# Substitutions in an antibody Fv against RelE

Target, the bacterial addiction module toxin RelE: MSRVREIVRSTQFKRDFKKISASGRYSVSDFLEVVNLLAHDIPLPQKNRDHALTGEWKGFRECHIKPDWLLIYEKPQGQLILVLARTGSHSELF

Starting Fv, numbered sequentially along each chain: VH: QITLKESGPTLVKPTQTLTLTCTVSGFSLSDNLVHWIRQPPGKALEWLGVIYSEGTKVYNAAFMSRLTITKDNSKNQVVLTMNNMDPVDTATYYCARNGDGHIWFVYWGQGTLVTVSS VL: DIQMTQSPSSLSASVGDRVTITCKASQDIFRGLAWYQQKPGKAPKLLIYDADTRATGVPDRFSGSGYGTDFTFTISSLQPEDIATYFCQQLLLLPSTFGQGTKLEIK

Here is the predicted structure of the unmutated complex.
Amino acid sequence: MSRVREIVRSTQFKRDFKKISASGRYSVSDFLEVVNLLAHDIPLPQKNRDHALTGEWKGFRECHIKPDWLLIYEKPQGQLILVLARTGSHSELF
Amino acid sequence: QITLKESGPTLVKPTQTLTLTCTVSGFSLSDNLVHWIRQPPGKALEWLGVIYSEGTKVYNAAFMSRLTITKDNSKNQVVLTMNNMDPVDTATYYCARNGDGHIWFVYWGQGTLVTVSS
Amino acid sequence: DIQMTQSPSSLSASVGDRVTITCKASQDIFRGLAWYQQKPGKAPKLLIYDADTRATGVPDRFSGSGYGTDFTFTISSLQPEDIATYFCQQLLLLPSTFGQGTKLEIK
């Protein structure tokens, strides 16, 4: 258990997160819970619908913090990091 | 009404194994997490570990070699076991649960002081 | 592990004073910080969570602010019943870690 991934935020993620935080629609706690599981390589519950992305997002994964609150992330091979790429609603991200 | 209560010995000799039980009421362990935290006298709280609903356990690395957390959902019990106790492990031990809608600890047991001495 | 450094370690103020306590995280924790009040012999009581949100039933005089690594807890007008130790907690990553506390006394 003692190994935990370092969290790295993309520039766009920082903007996405500020937007979501300012909206007041969602709890930061819900985000923190998911990120903690990901950083410790604990499998996400089925409700988070974690899955690999394809196409332009090949190599990235998507999960649902809430039904319409998505997190796009990557765990690059051979590195102990968690890259937070994007977050937001489905319409905002796709 | 949500409650948690720690029970177990209050005096333990060095090298002995401590077993504490957190008995919960008013919520299901199948749907909720319970954390163990301790506080040495006059010092900061120290997080010990958690057992997730599906059984995954995360322990503080500082205690990992001698710490075990288990649960029995049907008995509403979460059990902390800590081997090879030392006088520096003297602390008040708490179990705690988050509030609804967030991750932060709203519900705490009253705590149990465990003294480790010869 | 993420270290939480809290200051001051103690302070003394008069009823009605504005009191400010700070916590600094050793790395970016976004808004993953809470503030607790603890009175002697009692379990901690959650006051502020997600950096700036008051917990249910907590008076308006208690507030929090901050993002990233620097966080502030404020009591806008100190009351006699606010004698306690106050501390912060991060829960961005396990193990969760706590500030060492600020003992608040009333002159």

All structures here were computed rather than measured, so every effect on binding is a prediction.

## 1. VH E54M and I103Q

VH Glu54 grazed RelE Ile42, while VH Ile103 lay against Ser29 and Leu32 and made a backbone hydrogen bond to Ser29. The mutant was predicted to bind worse than its parent, the starting Fv. Met54 brushed RelE Pro43. Gln103 still touched Ser29 and hydrogen-bonded to RelE Glu33, but lost the backbone bond and the Leu32 contact. That trade may have been unfavorable, though neither substitution could be blamed alone.

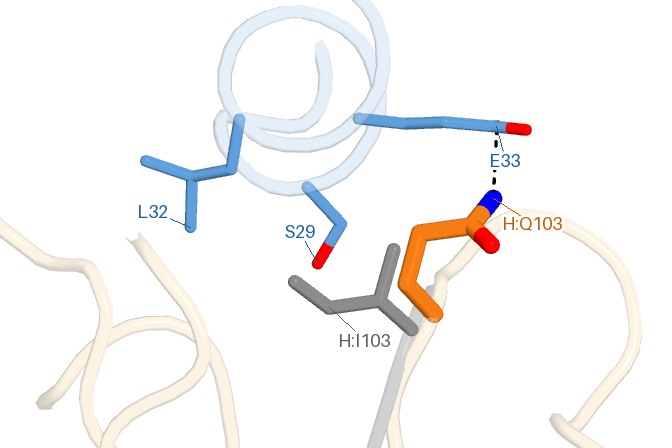
VH I103Q beside RelE Ser29, Leu32 and Glu33, with the old side chain gray, the new one orange and target residues blue. Each close-up shows one of several predicted models, with close polar atoms joined by dashes; the text goes by what most predictions agree on, which may be fewer bonds.

## 2. VL L94K

VL Leu94 rested on RelE Asn36, and its backbone hydrogen-bonded to Asn36 and His40. Lysine was predicted to diminish binding. It kept these interactions and added packing against His40, so the contacts did not explain the decline.

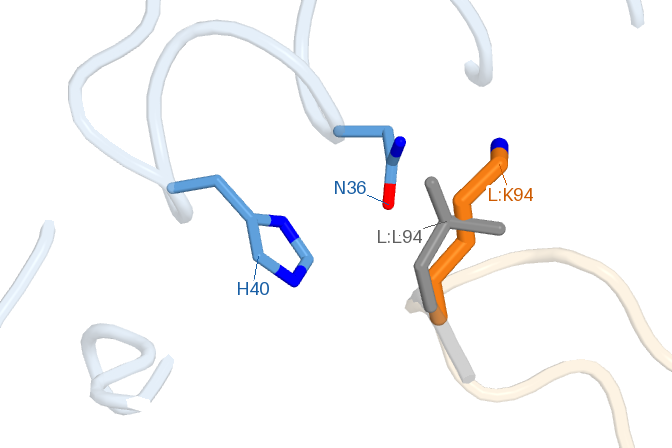
VL L94K with RelE Asn36 and His40.

## 3. VL L93I

VL Leu93 nestled against RelE Val4 and Ile7. Its isomer came out behind in the prediction. Ile93 kept Ile7 but lost Val4, and the VH Ile103 backbone bond to RelE Ser29 disappeared. Branching nearer the backbone probably fitted this hydrophobic patch less well.

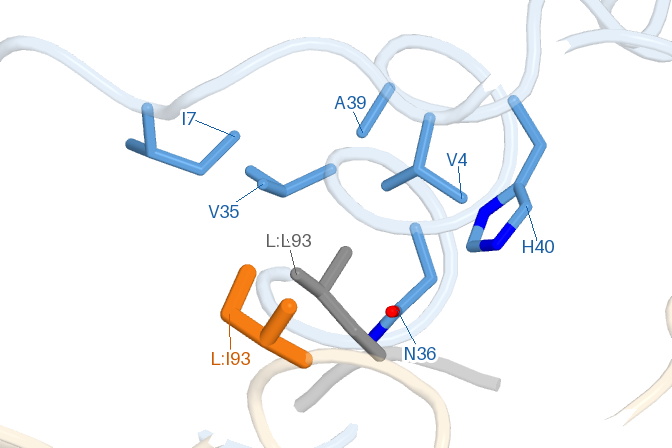
VL L93I with RelE Val4, Ile7 and nearby residues.

## 4. VL D28S and G32Y

VL Asp28 formed a salt bridge with RelE Arg9, and VL Gly32 scarcely reached RelE Leu32. Together the substitutions were predicted to destabilize the complex severely. No reliable pose emerged. Losing the charge pair or crowding the glycine site with a ring could each have been responsible.

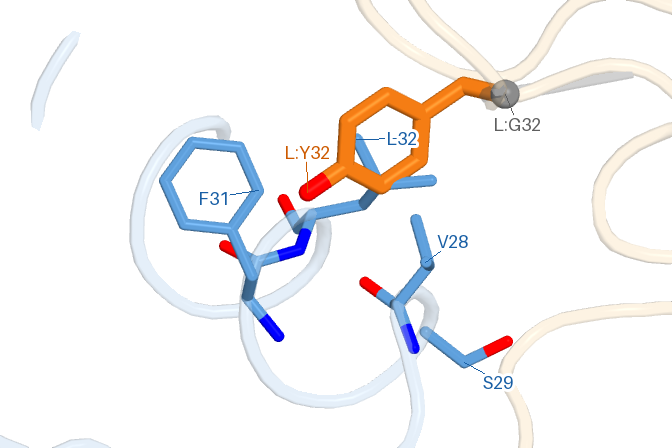
VL G32Y laid onto the parent's pose, near RelE Val28, Ser29, Phe31 and Leu32.

## 5. VL L93A

Alanine replaced the VL leucine that touched RelE Val4 and Ile7. This mutant was a far poorer predicted binder. It could not be placed with confidence, but a methyl group was presumably too short to cover the patch.

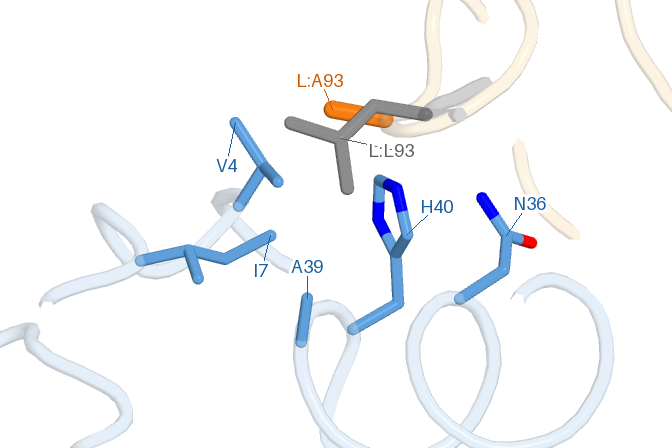
VL L93A with RelE Val4, Ile7, Asn36, Ala39 and His40.

## 6. VL L93N

The same leucine, on RelE Val4 and Ile7, became asparagine. Predicted binding was much worse, and the pose was uncertain. Asparagine is close to leucine in shape, suggesting that its polar amide was unwelcome on this nonpolar surface.

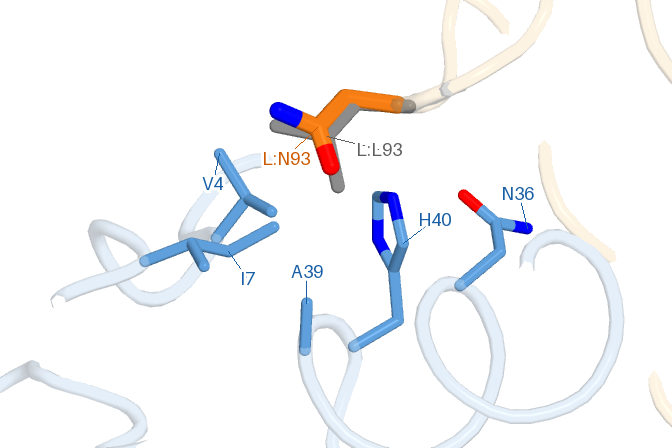
VL L93N laid onto the parent's pose, near RelE Val4, Ile7 and Asn36.

## 7. VH T56L and VL L93H

VH Thr56 contacted RelE Ile42, and VL Leu93 contacted Val4 and Ile7. The pair came out far behind in the prediction, without a trustworthy pose. The earlier results at VL 93 made histidine the likelier cause, although its effect was not isolated.

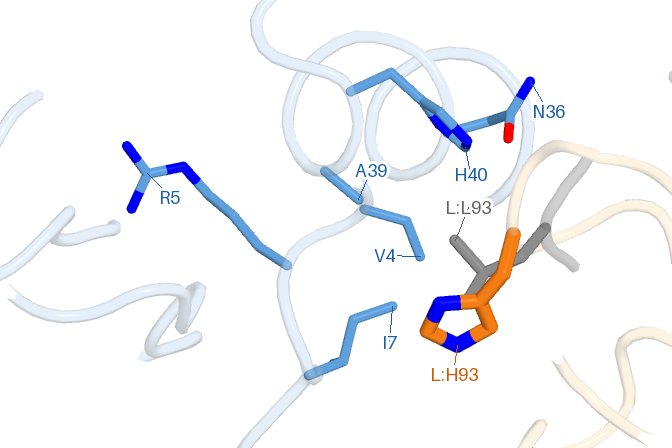
VL L93H with RelE Val4, Arg5, Ile7 and nearby residues.

## 8. VL D52S

VL Asp52, in CDR-L2, had no lasting contact with RelE. Serine was predicted to destabilize the complex. It made no steady contact either, leaving the result unexplained.

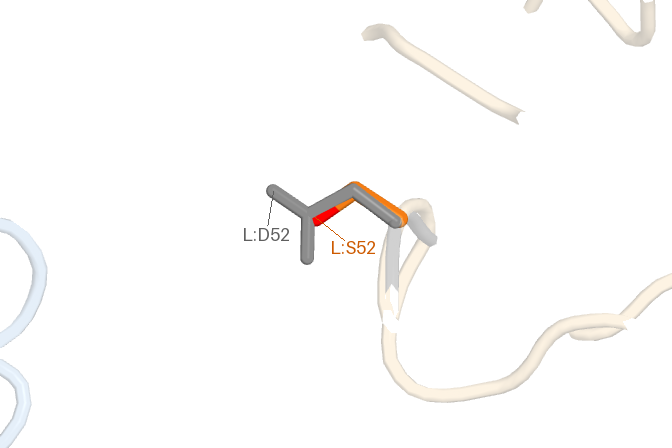
VL D52S, with no RelE residue close enough to draw.

## 9. VL F30M and R31L

In CDR-L1, VL Phe30 lay against RelE Arg9 and Phe31, and VL Arg31 against Val28. The substitutions were predicted to boost binding, and this mutant became the parent.

Met30 kept the old partners and also reached RelE Phe17, while Leu31 stayed on Val28. Around RelE Asn36, VL Leu92 gained a backbone hydrogen bond, VH Tyr52 lost its hydrogen bond and VL Leu94 lost its packing. Flexible methionine may have settled better among the aromatic rings, and leucine may have suited valine better than a charged residue did. Their contributions were not separated.

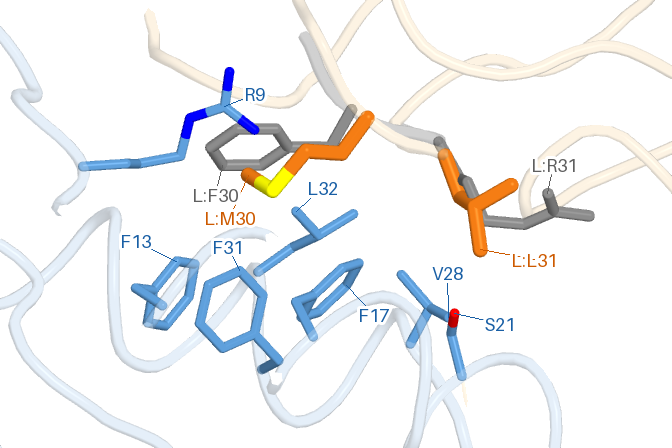
VL F30M and R31L with RelE residues including Arg9, Phe17, Val28 and Phe31.

## 10. VH T56F

VH Thr56, in CDR-H2, touched RelE Ile42. Phenylalanine was predicted to stabilize the complex and was carried forward. Its ring spanned Ile42 and Pro43, and VL Leu94 regained its packing on RelE Asn36. The broader side chain probably buried more of this nonpolar loop.

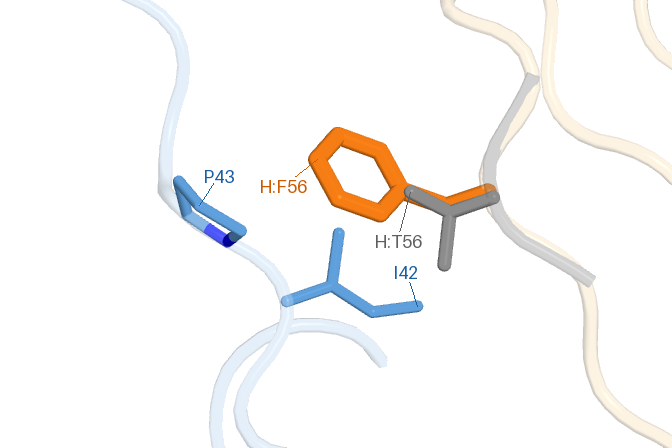
VH T56F with RelE Ile42 and Pro43.

## 11. VH E54W

VH Glu54 made no consistent contact in the new parent. With tryptophan there, the Fv was predicted to bind far worse. Trp54 reached RelE Leu37 and Pro45, but packing was lost between VH Phe56 and Pro43, VH Val58 and His40, and VL Leu94 and Asn36. The bulky indole seemed to gain its contacts by displacing more useful ones.

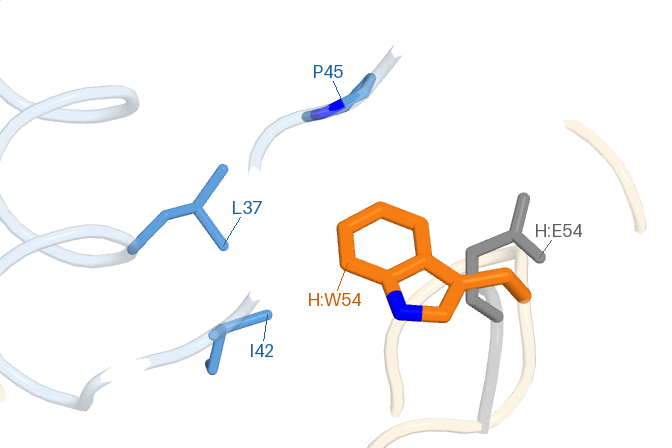
VH E54W with RelE Leu37, Ile42 and Pro45.

## 12. VH I103Q

This CDR-H3 substitution returned alone, replacing the isoleucine that packed against RelE Ser29 and Leu32 and bonded to Ser29 through its backbone. It was predicted to diminish binding sharply. Gln103 kept the packing but not the bond. VL Tyr67 also left RelE Lys18, VL Leu93 left Val4, and VL Leu92 lost its bond to Asn36. A longer, polar side chain may have shifted how the whole Fv sat.

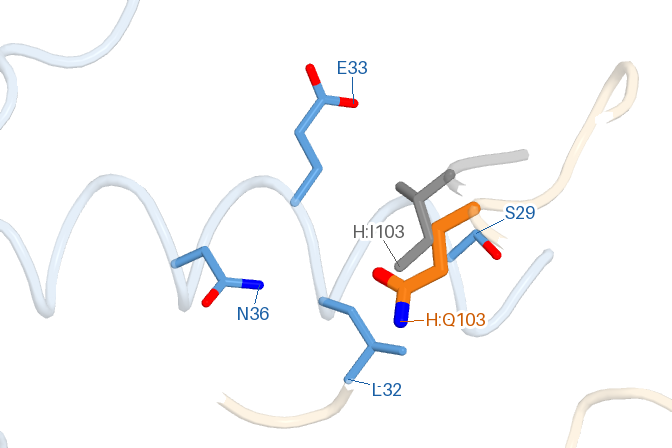
VH I103Q with RelE Ser29, Leu32, Glu33 and Asn36.

## 13. VH Y52W and H102K

VH Tyr52 leaned on RelE Leu37 and Ile42, while VH His102 skimmed Ser29. The mutant came out about level in the prediction, and the parent was retained. Both new residues repeated the old contacts, suggesting tolerant positions, unless opposing effects had cancelled.

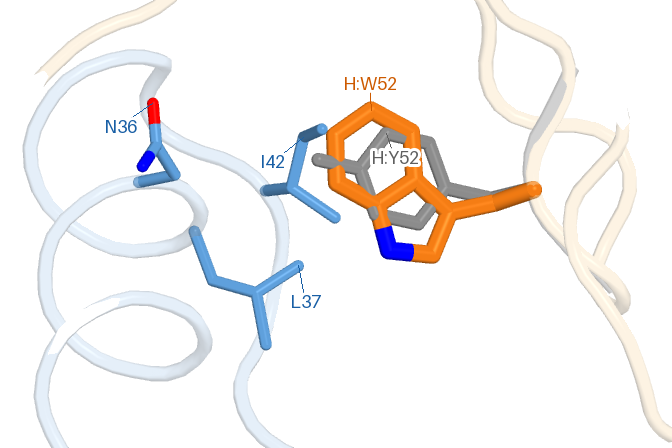
VH Y52W with RelE Asn36, Leu37 and Ile42.

## 14. VL D28N and M30F

VL Asp28 packed and formed a salt bridge with RelE Arg9, and VL Met30 touched Arg9, Phe17 and Phe31. The result was a much poorer predicted binder with no dependable pose. Neutral asparagine could not preserve the salt bridge, which echoed mutant 4, but restoring Phe30 may also have cost binding in the model.

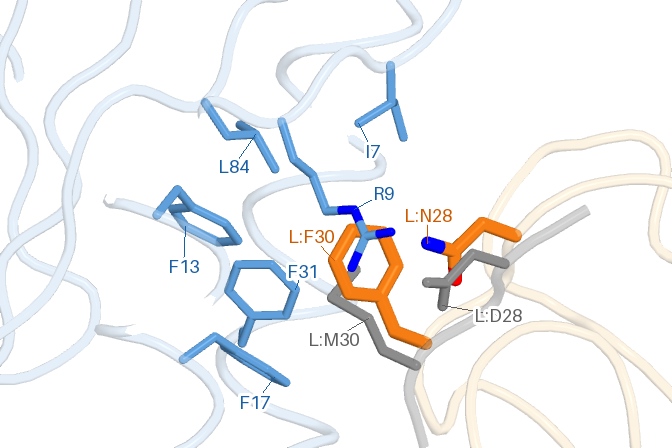
VL D28N and M30F with RelE residues including Arg9, Phe13, Phe17 and Phe31.

## 15. VL L93M

VL Leu93 still covered RelE Val4 and Ile7. Methionine was predicted to destabilize the complex greatly. It held only Ile7, and the VL Leu94 backbone bond to RelE His40 was lost. As with isoleucine, hydrophobicity apparently fell short without leucine's shape.

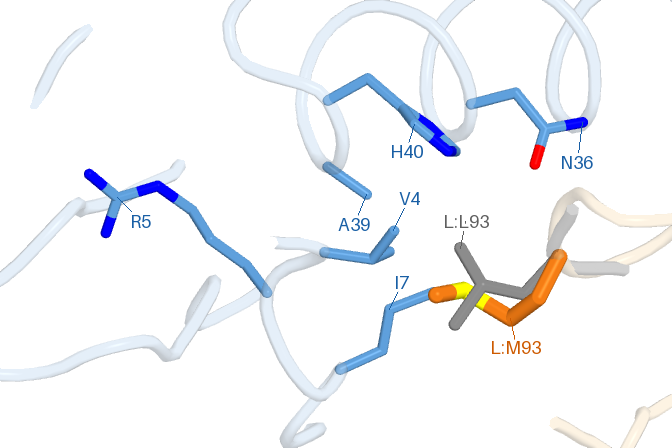
VL L93M with RelE Val4, Ile7, His40 and nearby residues.

## 16. VH F56Y

VH Phe56 lay across RelE Ile42 and Pro43. Tyrosine came out ahead in the prediction, making this mutant the parent. The contacts were unchanged and did not account for the gain. Perhaps the hydroxyl suited a partly exposed ring edge.

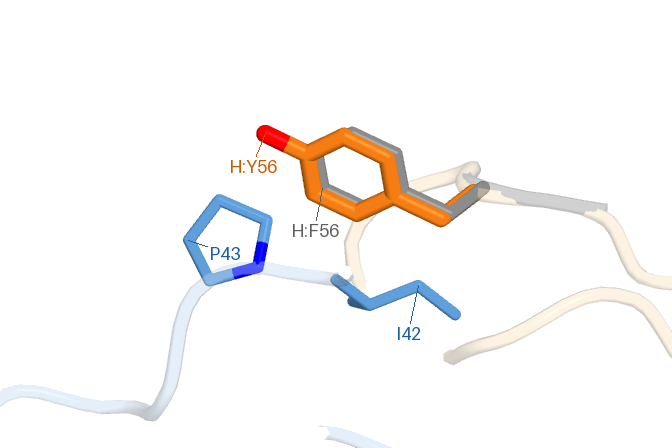
VH F56Y with RelE Ile42 and Pro43.

## 17. VL L91Y

The backbone of VL Leu91 hydrogen-bonded to RelE Asn36. The tyrosine mutant was predicted to bind much worse. Tyr91 lost that bond and pressed on RelE Leu32. VH Ile103 lost both its Leu32 contact and its Ser29 bond, and VL Asp28 no longer packed against RelE Arg9. The ring probably competed with CDR-H3 for space.

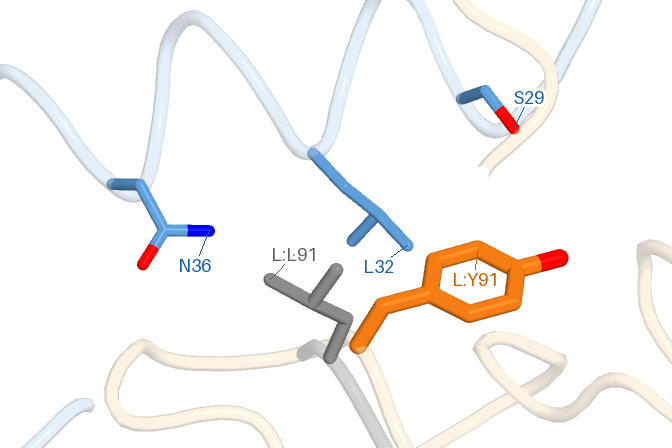
VL L91Y with RelE Ser29, Leu32 and Asn36.

## 18. VH K57I

VH Lys57 had no persistent contact with RelE. Isoleucine left predicted binding essentially unchanged and was not kept. It did not engage the target either, which likely explained the indifference.

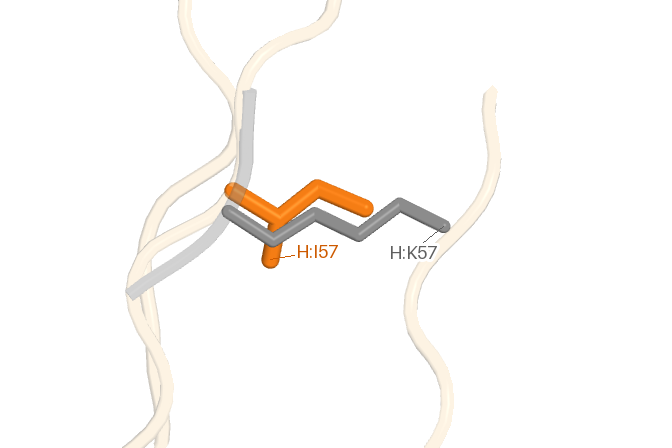
VH K57I, with no RelE residue close enough to draw.

## The final design and what RelE wants from a binder

Mutant 16 was the best overall. Carrying VH T56Y with VL F30M and R31L, it was predicted to bind far better than the starting Fv, through a confidently modelled interface.

Final Fv: VH: QITLKESGPTLVKPTQTLTLTCTVSGFSLSDNLVHWIRQPPGKALEWLGVIYSEGYKVYNAAFMSRLTITKDNSKNQVVLTMNNMDPVDTATYYCARNGDGHIWFVYWGQGTLVTVSS VL: DIQMTQSPSSLSASVGDRVTITCKASQDIMLGLAWYQQKPGKAPKLLIYDADTRATGVPDRFSGSGYGTDFTFTISSLQPEDIATYFCQQLLLLPSTFGQGTKLEIK

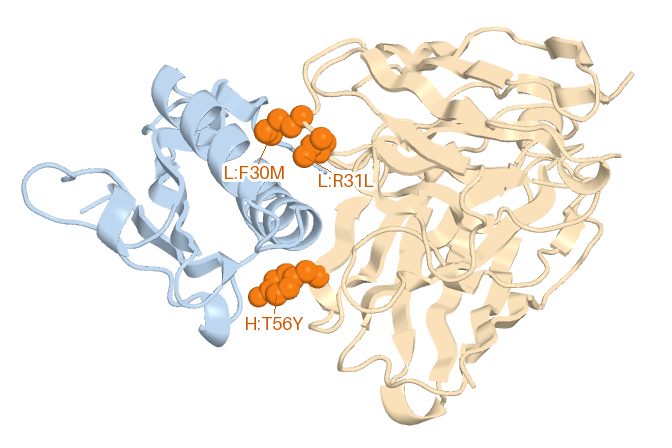
The final complex, with RelE pale blue, the Fv pale orange and side chains that differ from the start as orange spheres.

The predictions favored closely fitted hydrophobic side chains. VL 93 needed leucine against RelE Val4 and Ile7, and VH 103 preferred isoleucine to glutamine at RelE Leu32. VL Met30 and Leu31 were favored as a pair over RelE Phe17, Phe31 and Val28. An aromatic at VH 56, preferably tyrosine, suited RelE Ile42 and Pro43, alongside another at VH 52.

Polar contacts framed this packing: the backbones of VL 91, 92 and 94 bonded to RelE Asn36, with VL 94 also reaching His40, while VH Ile103, VH Trp104 and VL Asp50 bonded to Ser29. An acid at VL 28 opposite RelE Arg9 appeared worth keeping, although it was never changed alone.

The predictions disfavored every tested replacement of VL Leu93, large rings at VH 54 and VL 91, lysine at VL 94 and serine at VL 52. Added bulk fared well at VH 56, where it extended existing packing, and badly where it seemed to dislodge its neighbors.